How can a small helical protein cover exposed nonpolar side chains while satisfying the charges around them? That is the problem at this site on Rof, a transcriptional antiterminator from Gammaproteobacteria. Nothing here is measured: all structures and effects on binding are computed.

Target: MTDDYRPVACSQHEAYEYAVLRQSMLDLNWHDEGGNRCRARVVPIDVVTRDRAEYLVVKQEDKVIRSIRLDRIIEAREVAGGEGQLDR

Starting 90-residue minibinder: GREERERELSRRVAEALRRRDEEEVERAVREALELYGFGRYSEEDVEEAVEEVVGKLLARARRLLRLKPSEILEYVRYVARNALEALEAR

Co-folded model of the target and the binder:
């Protein structure tokens, strides 16, 4: 497959897992499947693995649920006075 | 009052989870859902939410136990609300 998943660093994966457990609101930047840049504030619901890729399942405003492949996330920043920040 | 009940429940959930005591986890989760007002949902939906919460707690116990008990209880509330909202939307 021309767009094979590349695993993210273990520390990044762990940070997403804890963001789910803590219900951290994230200012998330990512590329969609078409390569377009997307940005939204989201609350992560879960980290899942399927089809040999890992996804962050998020809830956007108005309860829209989206799965974003971890390796397509450009930046995730906690929305909390600017102090909580996930490393890339 | 309510704050004391939440503190007691958070401790009970954390302790039950540490022991992997599924029955006590389930009991504490049920009490938490009642405290948060989720008992207003149908009995069937509440049962499904309890099952989902218990399952998620047990599967994620190692990471959850690194959190404060209050944060574990907040996660319970979060999972239950999402589950009940999803069931209601069906």
């Amino acid at each position: 497959m021309t767009d094979d998943y590349r695993p993210v660093a273990c520390s990044q994966h762990e940070a997403y897992e804890y963001a789910v457990l803590r219900q951290s609101m994230l200012d998330l930047n990512w590329h969609d499947e078409g390569g377009n840049r997307c940005r939204a504030r989201v609350v992560p619901i879960d980290v899942v693995t399927r089809d040999r890729a890992e996804y962050l399942v998020v809830k956007q405003e108005d309860k829209v649920i989206r799965s974003i492949r971890l390796d397509r996330i450009i930046e995730a920043r906690e929305v909390a006075g600017g102090e909580g920040q996930l490393d890339r | 009052g309510r704050e004391e009940r939440e503190r007691e429940l958070s401790r009970r959930v954390a302790e039950a989870l540490r022991r992997r005591d599924e029955e006590e986890v389930e009991r504490a989760v049920r009490e938490a859902l009642e405290l948060y007002g989720f008992g207003r949902y149908s009995e069937e939906d509440v049962e499904e939410a309890v099952e989902e919460v218990v399952g998620k707690l047990l599967a994620r116990a190692r990471r959850l136990l690194r959190l404060k008990p209050s944060e574990i209880l907040e996660y319970v509330r979060y999972v239950a609300r999402n589950a009940l909202e999803a069931l209601e939307a069906r």

The binder meets Rof with helices 3 and 4 and their connecting loop. Each step alters the parent sequence, meaning the best design so far. Changed residues are always the binder's, and the partners they touch are the target's.

Q: Binder R60 forms a salt bridge with target D46, L64 touches L21, and Y78 covers Q23, V43 and I45 while hydrogen-bonding to the P44 backbone. Sort R60→L + L64→M + Y78→L by prediction: stronger binder, weaker binder, or no change?

A: Much weaker, with no reliable bound pose. Losing two polar links and an aromatic ring may be responsible.

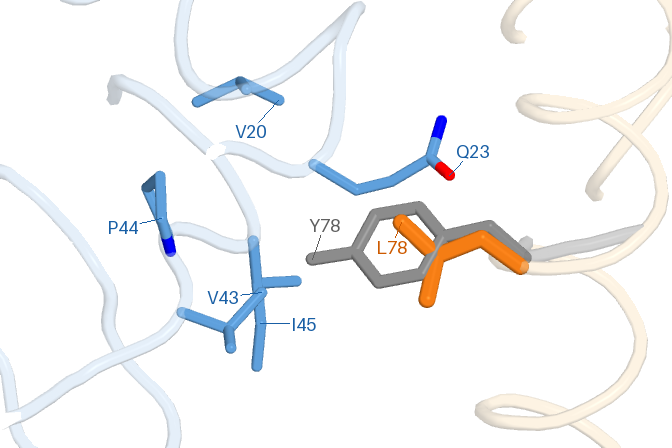
Y78→L overlaid on the parent's pose near target Q23, V43, P44 and I45, with the old side chain gray, the new one orange and target residues blue. Here and below, any dashes link polar atoms that lie close in one sampled model; some don't hold up in repeat predictions, and the text doesn't count them.

Q: R63 lies across Y18 and L21 and pairs with E14 and E17, L67 touches Y18, and Y78 covers Q23, V43 and I45. Would R63→F + L67→Q + Y78→M make predicted binding worse or better?

A: Far worse, and the binder's placement becomes uncertain. Lost salt bridges and poorer nonpolar cover could both contribute.

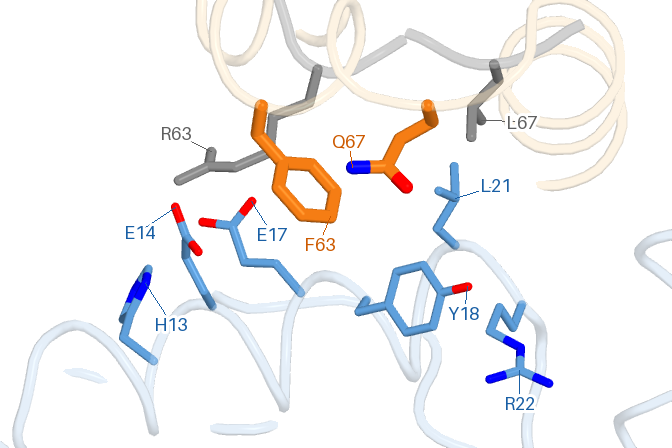
R63→F + L67→Q near target E14, E17, Y18 and L21.

Q: L64 rests against L21, and E71 pairs with R22. Can L64→K + E71→G be expected to out-bind the parent sequence?

A: No, it falls far short, without a dependable pose. Lysine brings charge to a nonpolar contact, while glycine removes the salt bridge and may loosen helix 4.

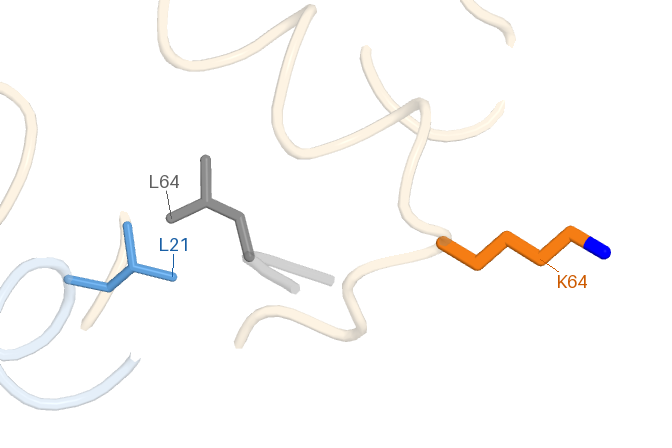
L64→K overlaid on the parent's pose beside target L21.

Q: Loop residue L67 touches Y18, and N82 hydrogen-bonds to K59. Is the prediction for L67→F + N82→P stronger, weaker or unchanged binding?

A: Much weaker, with no trustworthy contacts to inspect. Proline may distort helix 4, and phenylalanine may crowd target Y18.

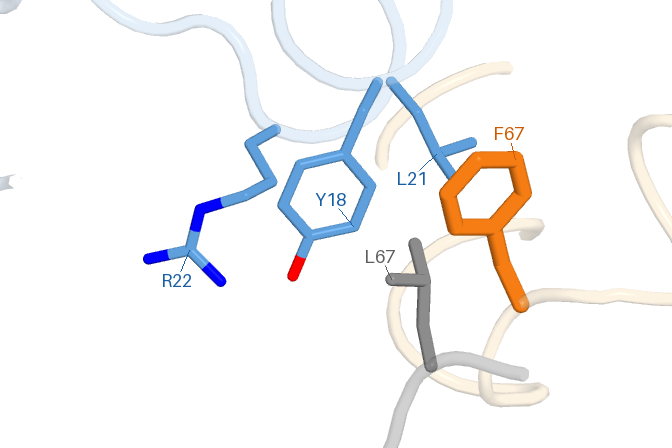
L67→F near target Y18, L21 and R22.

Q: E71 pairs with R22, and Y75 leans on L21. Would E71→D + Y75→Q worsen or improve modelled binding?

A: Worsen it greatly, leaving the pose unresolved. Aspartate keeps the charge but has less reach, and glutamine probably covers leucine less well than a ring does.

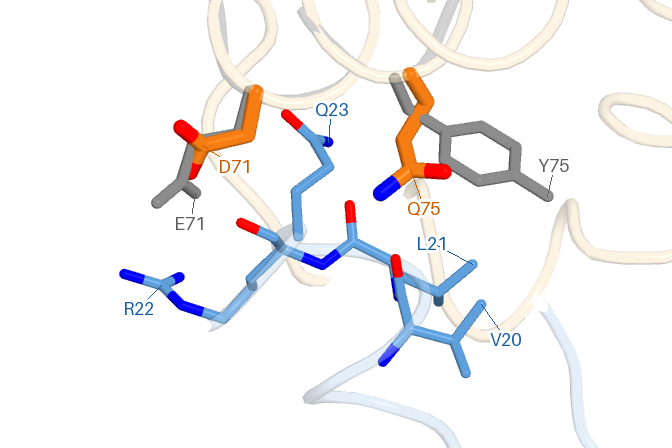
E71→D + Y75→Q overlaid on the parent's pose near target L21 and R22.

Q: R66 hydrogen-bonds to Y18, and Y75 touches L21. Can R66→K + Y75→F beat the parent sequence in predicted binding?

A: No, it falls far short and cannot be placed reliably. Both changes look conservative, but the arginine's guanidinium group, the tyrosine's hydroxyl or both may matter.

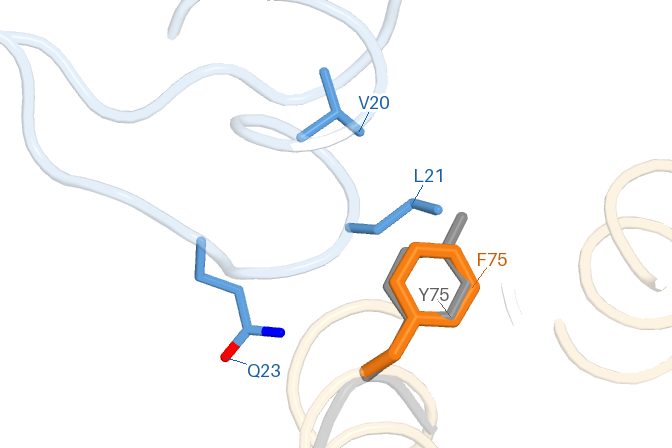
Y75→F overlaid on the parent's pose near target V20, L21 and Q23.

Q: R60 pairs with D46, R63 pairs with E14 and E17, and R66 bonds to Y18. Where does the prediction put R60→N + R63→H + R66→W: stronger, weaker or unchanged?

A: Much weaker, with no convincing pose. Three positive charges leave an acidic neighbourhood, apparently without compensating contacts.

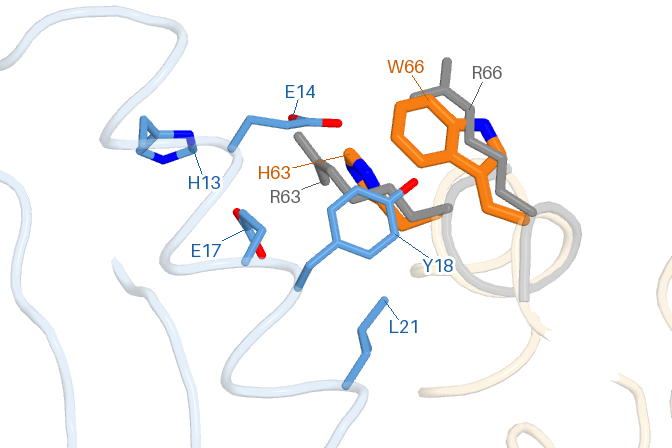
R63→H + R66→W overlaid on the parent's pose near target E14, E17 and Y18.

Q: R60 pairs with D46, R63 pairs with E14 and E17, and E74 grazes Q23. Would R60→Y + R63→L + E74→K make computed binding worse or better?

A: Better, and this becomes the parent sequence. Y60 lies against E17 and L21 and hydrogen-bonds to D46 and the V47 backbone. L63 still covers E14, E17, Y18 and L21, while K74 only brushes R22 and Q23. The new packing and hydrogen bonds plausibly outweigh the lost salt bridges, though no single change can take the credit.

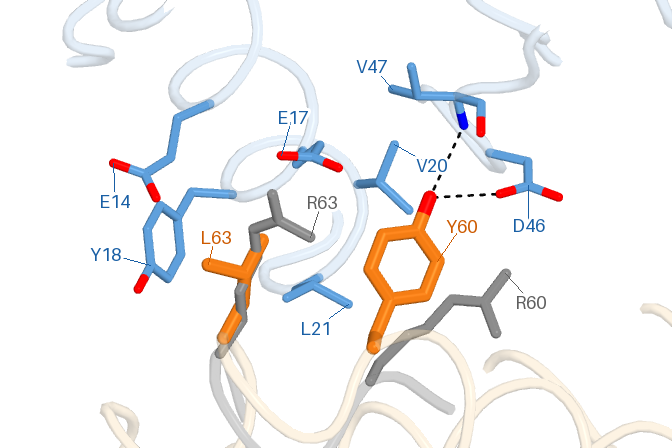
R60→Y + R63→L near target E14, E17, Y18, L21, D46 and V47.

Q: R62 now pairs with E14, and L64 still touches L21. Is R62→K + L64→S predicted to out-bind the new parent sequence?

A: No, it falls far short, and its pose is uncertain. Small, polar serine probably leaves target L21 exposed, and lysine may not reproduce the salt bridge.

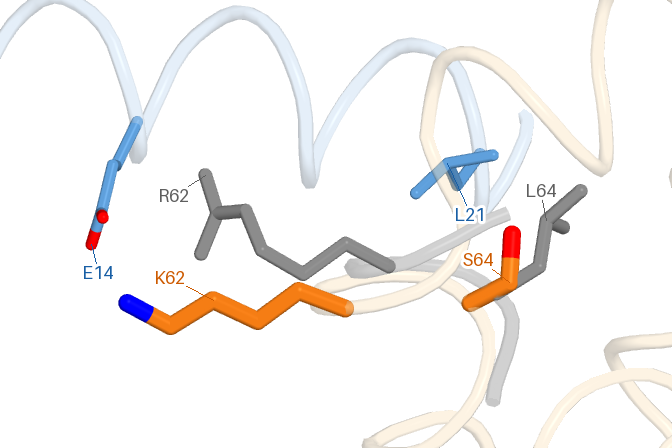
R62→K + L64→S near target E14 and L21.

Q: Y60 bonds to D46 and V47, R66 now pairs with E14, and E71 pairs with R22. Sort Y60→F + R66→E + E71→Y by expected binding: stronger, weaker or no change?

A: Much weaker, with no settled placement. The groups behind all those polar links are gone, and E66 may repel target E14.

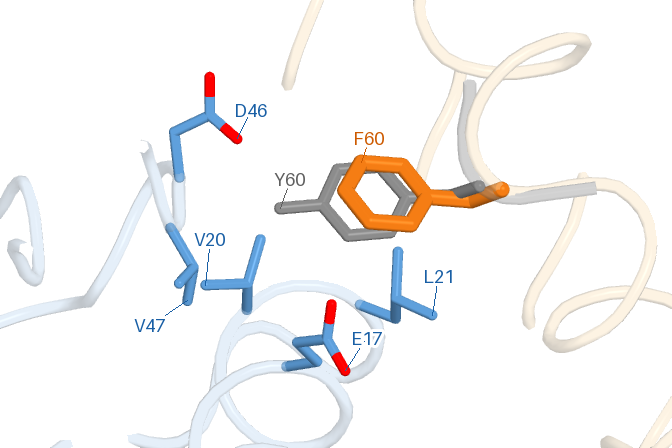
Y60→F overlaid on the parent's pose near target E17, L21, D46 and V47.

Q: L64 touches L21, and L67 touches Y18. Would L64→M + L67→M leave predicted binding worse or better?

A: Worse. Both contacts survive and M67 also reaches L21, so the contacts do not explain the loss. Flexible methionines may cost more to hold in place.

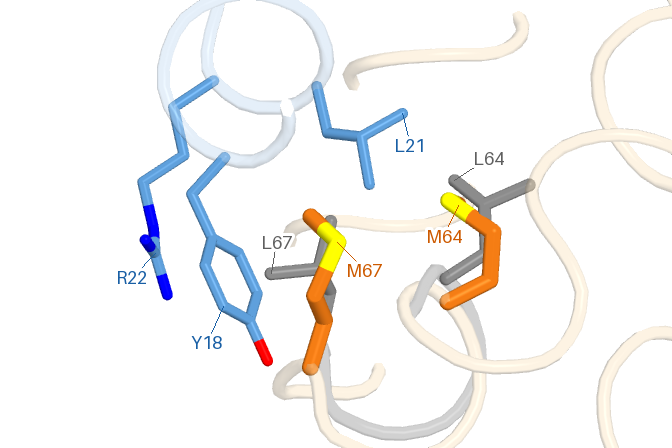
L64→M + L67→M near target Y18, L21 and R22.

Q: L63 covers E14, E17, Y18 and L21, while loop residue K68 has no lasting partner. Can L63→R + K68→P out-bind the parent sequence in the model?

A: No, it falls far short. R63 pairs with E17 and touches Y18 but, unlike the starting arginine, misses E14 and L21. Reduced packing, a loop reshaped by proline, or both could be the cause.

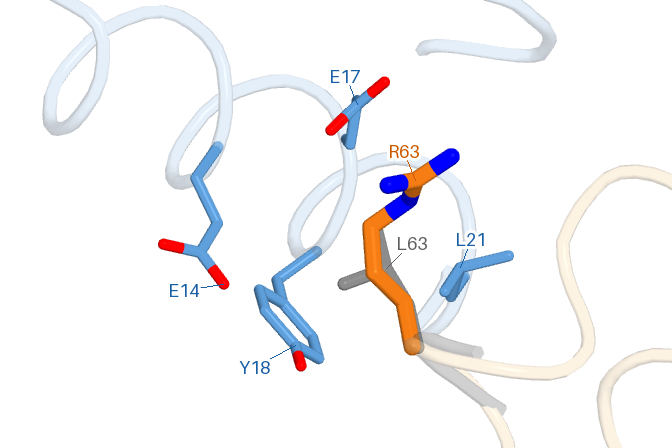
L63→R near target E14, E17, Y18 and L21.

Q: Neither S42, in a loop, nor L58, in helix 3, consistently touches the target. Is S42→P + L58→A a stronger, weaker or unchanged binder by prediction?

A: Stronger, and both changes join the parent sequence. Neither new residue makes a lasting target contact, so any explanation is indirect: perhaps a stiffer loop or adjusted helix packing.

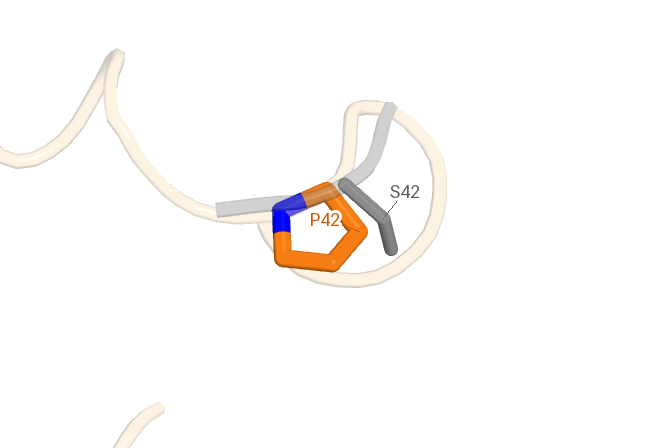
S42→P, with no target residue close enough to draw.

Q: Y78 covers Q23, V43 and I45 and bonds to the P44 backbone. R81 touches target R88 and bonds to the backbone of target L86. Would Y78→F + R81→E make modelled binding worse or better?

A: Better, and both are carried forward. F78 keeps the packing without the hydrogen bond, and E81 has no steady partner. These lost contacts do not explain the gain, but they suggest that the ring at 78 matters more than its hydroxyl.

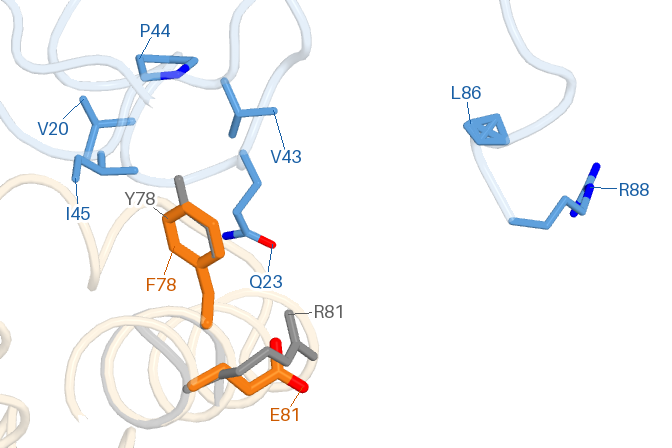
Y78→F + R81→E near target Q23, V43, P44, I45, L86 and R88.

Q: L63 spans E14, E17, Y18 and L21, L64 touches L21, and K74 now rests on Q23. Can L63→Y + L64→Y + K74→R be expected to out-bind the parent sequence?

A: No, it falls far short, with no credible pose. Two adjacent tyrosines may be too bulky for the space around target L21.

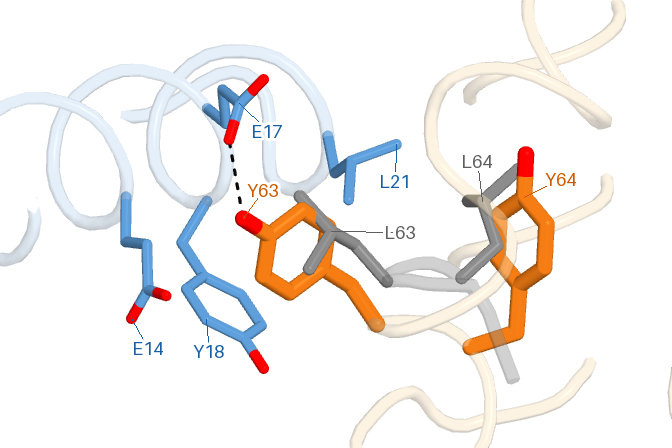
L63→Y + L64→Y near target E14, E17, Y18 and L21.

Q: R62 now only grazes E14, while E71 pairs with R22. Which prediction fits R62→H + E71→A: stronger, weaker or no change?

A: Weaker. Neither new residue holds a target contact. The missing salt bridge seems the likelier cause, although the two changes are not tested separately.

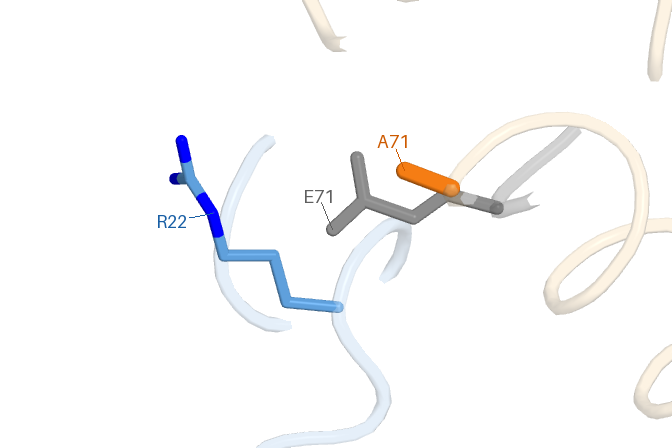
E71→A beside target R22.

Q: L64 touches L21, and N82 bonds to K59. Would L64→M + N82→P worsen or improve predicted binding?

A: Worsen it. M64 still touches L21 and binder R62 gains a salt bridge to E14, but P82 loses K59, and binder E85 loses its salt bridge to that lysine. Proline may be disturbing the end of helix 4.

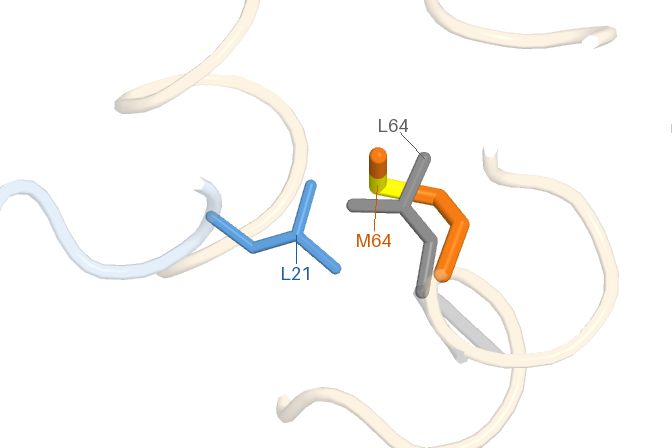
L64→M beside target L21.

Q: Y60 touches E17 and L21 and bonds to D46 and V47, R66 pairs with E14, and Y75 leans on L21. Can Y60→I + R66→L + Y75→N surpass the parent sequence in computed binding?

A: No, it falls far short, and no reliable pose emerges. Removing two rings from around target L21, along with the polar links at 60 and 66, probably costs too much.

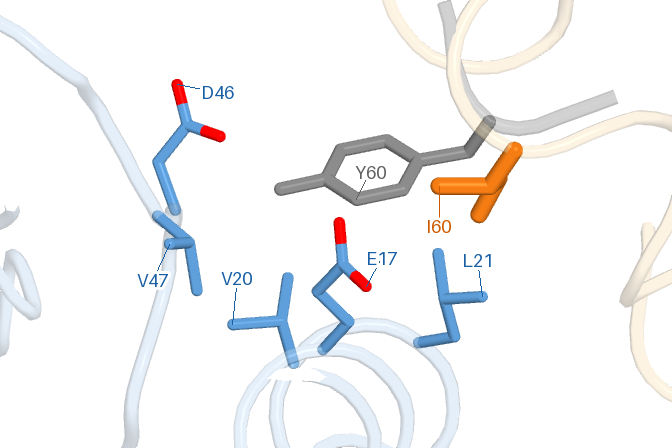
Y60→I overlaid on the parent's pose near target E17, L21, D46 and V47.

The best design overall carries S42→P + L58→A + R60→Y + R63→L + E74→K + Y78→F + R81→E. It is predicted to bind far better than the start, and its interface is modelled with confidence.

Final sequence: GREERERELSRRVAEALRRRDEEEVERAVREALELYGFGRYPEEDVEEAVEEVVGKLAAYARLLLRLKPSEILKYVRFVAENALEALEAR

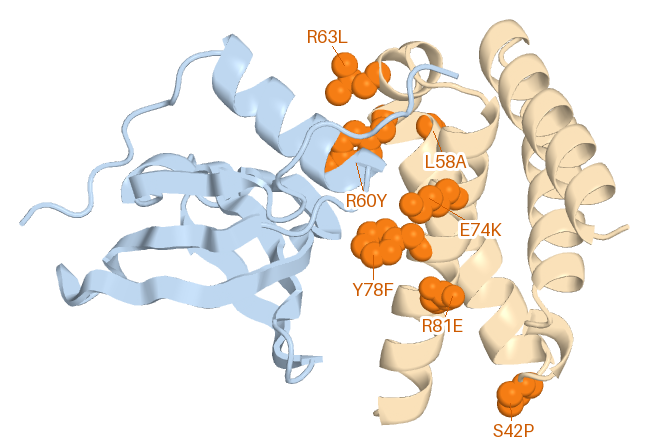
The final complex, with the target pale blue, the binder pale orange and side chains that differ from the start as orange spheres.

The predictions favor a snug nonpolar cover over target Y18 and L21, built from binder leucines at 63, 64 and 67 and tyrosines at 60 and 75. Y60 both packs and hydrogen-bonds, reaching target D46 and the V47 backbone. An aromatic ring at 78 covers target Q23, V43 and I45, and phenylalanine appears sufficient there. Around this centre, the favored design matches charges: binder K56 with target D46, R66 with E14, E71 with R22, and E85 with K59, which also hydrogen-bonds to binder N82. Changes away from the interface can help too.

The predictions disfavor variants with polar or bulky replacements for the central leucines, methionine at 64 or 67, proline within helix 4, or replacements for R66, E71 or Y75. Because every step combines changes, these preferences are inferences about individual positions.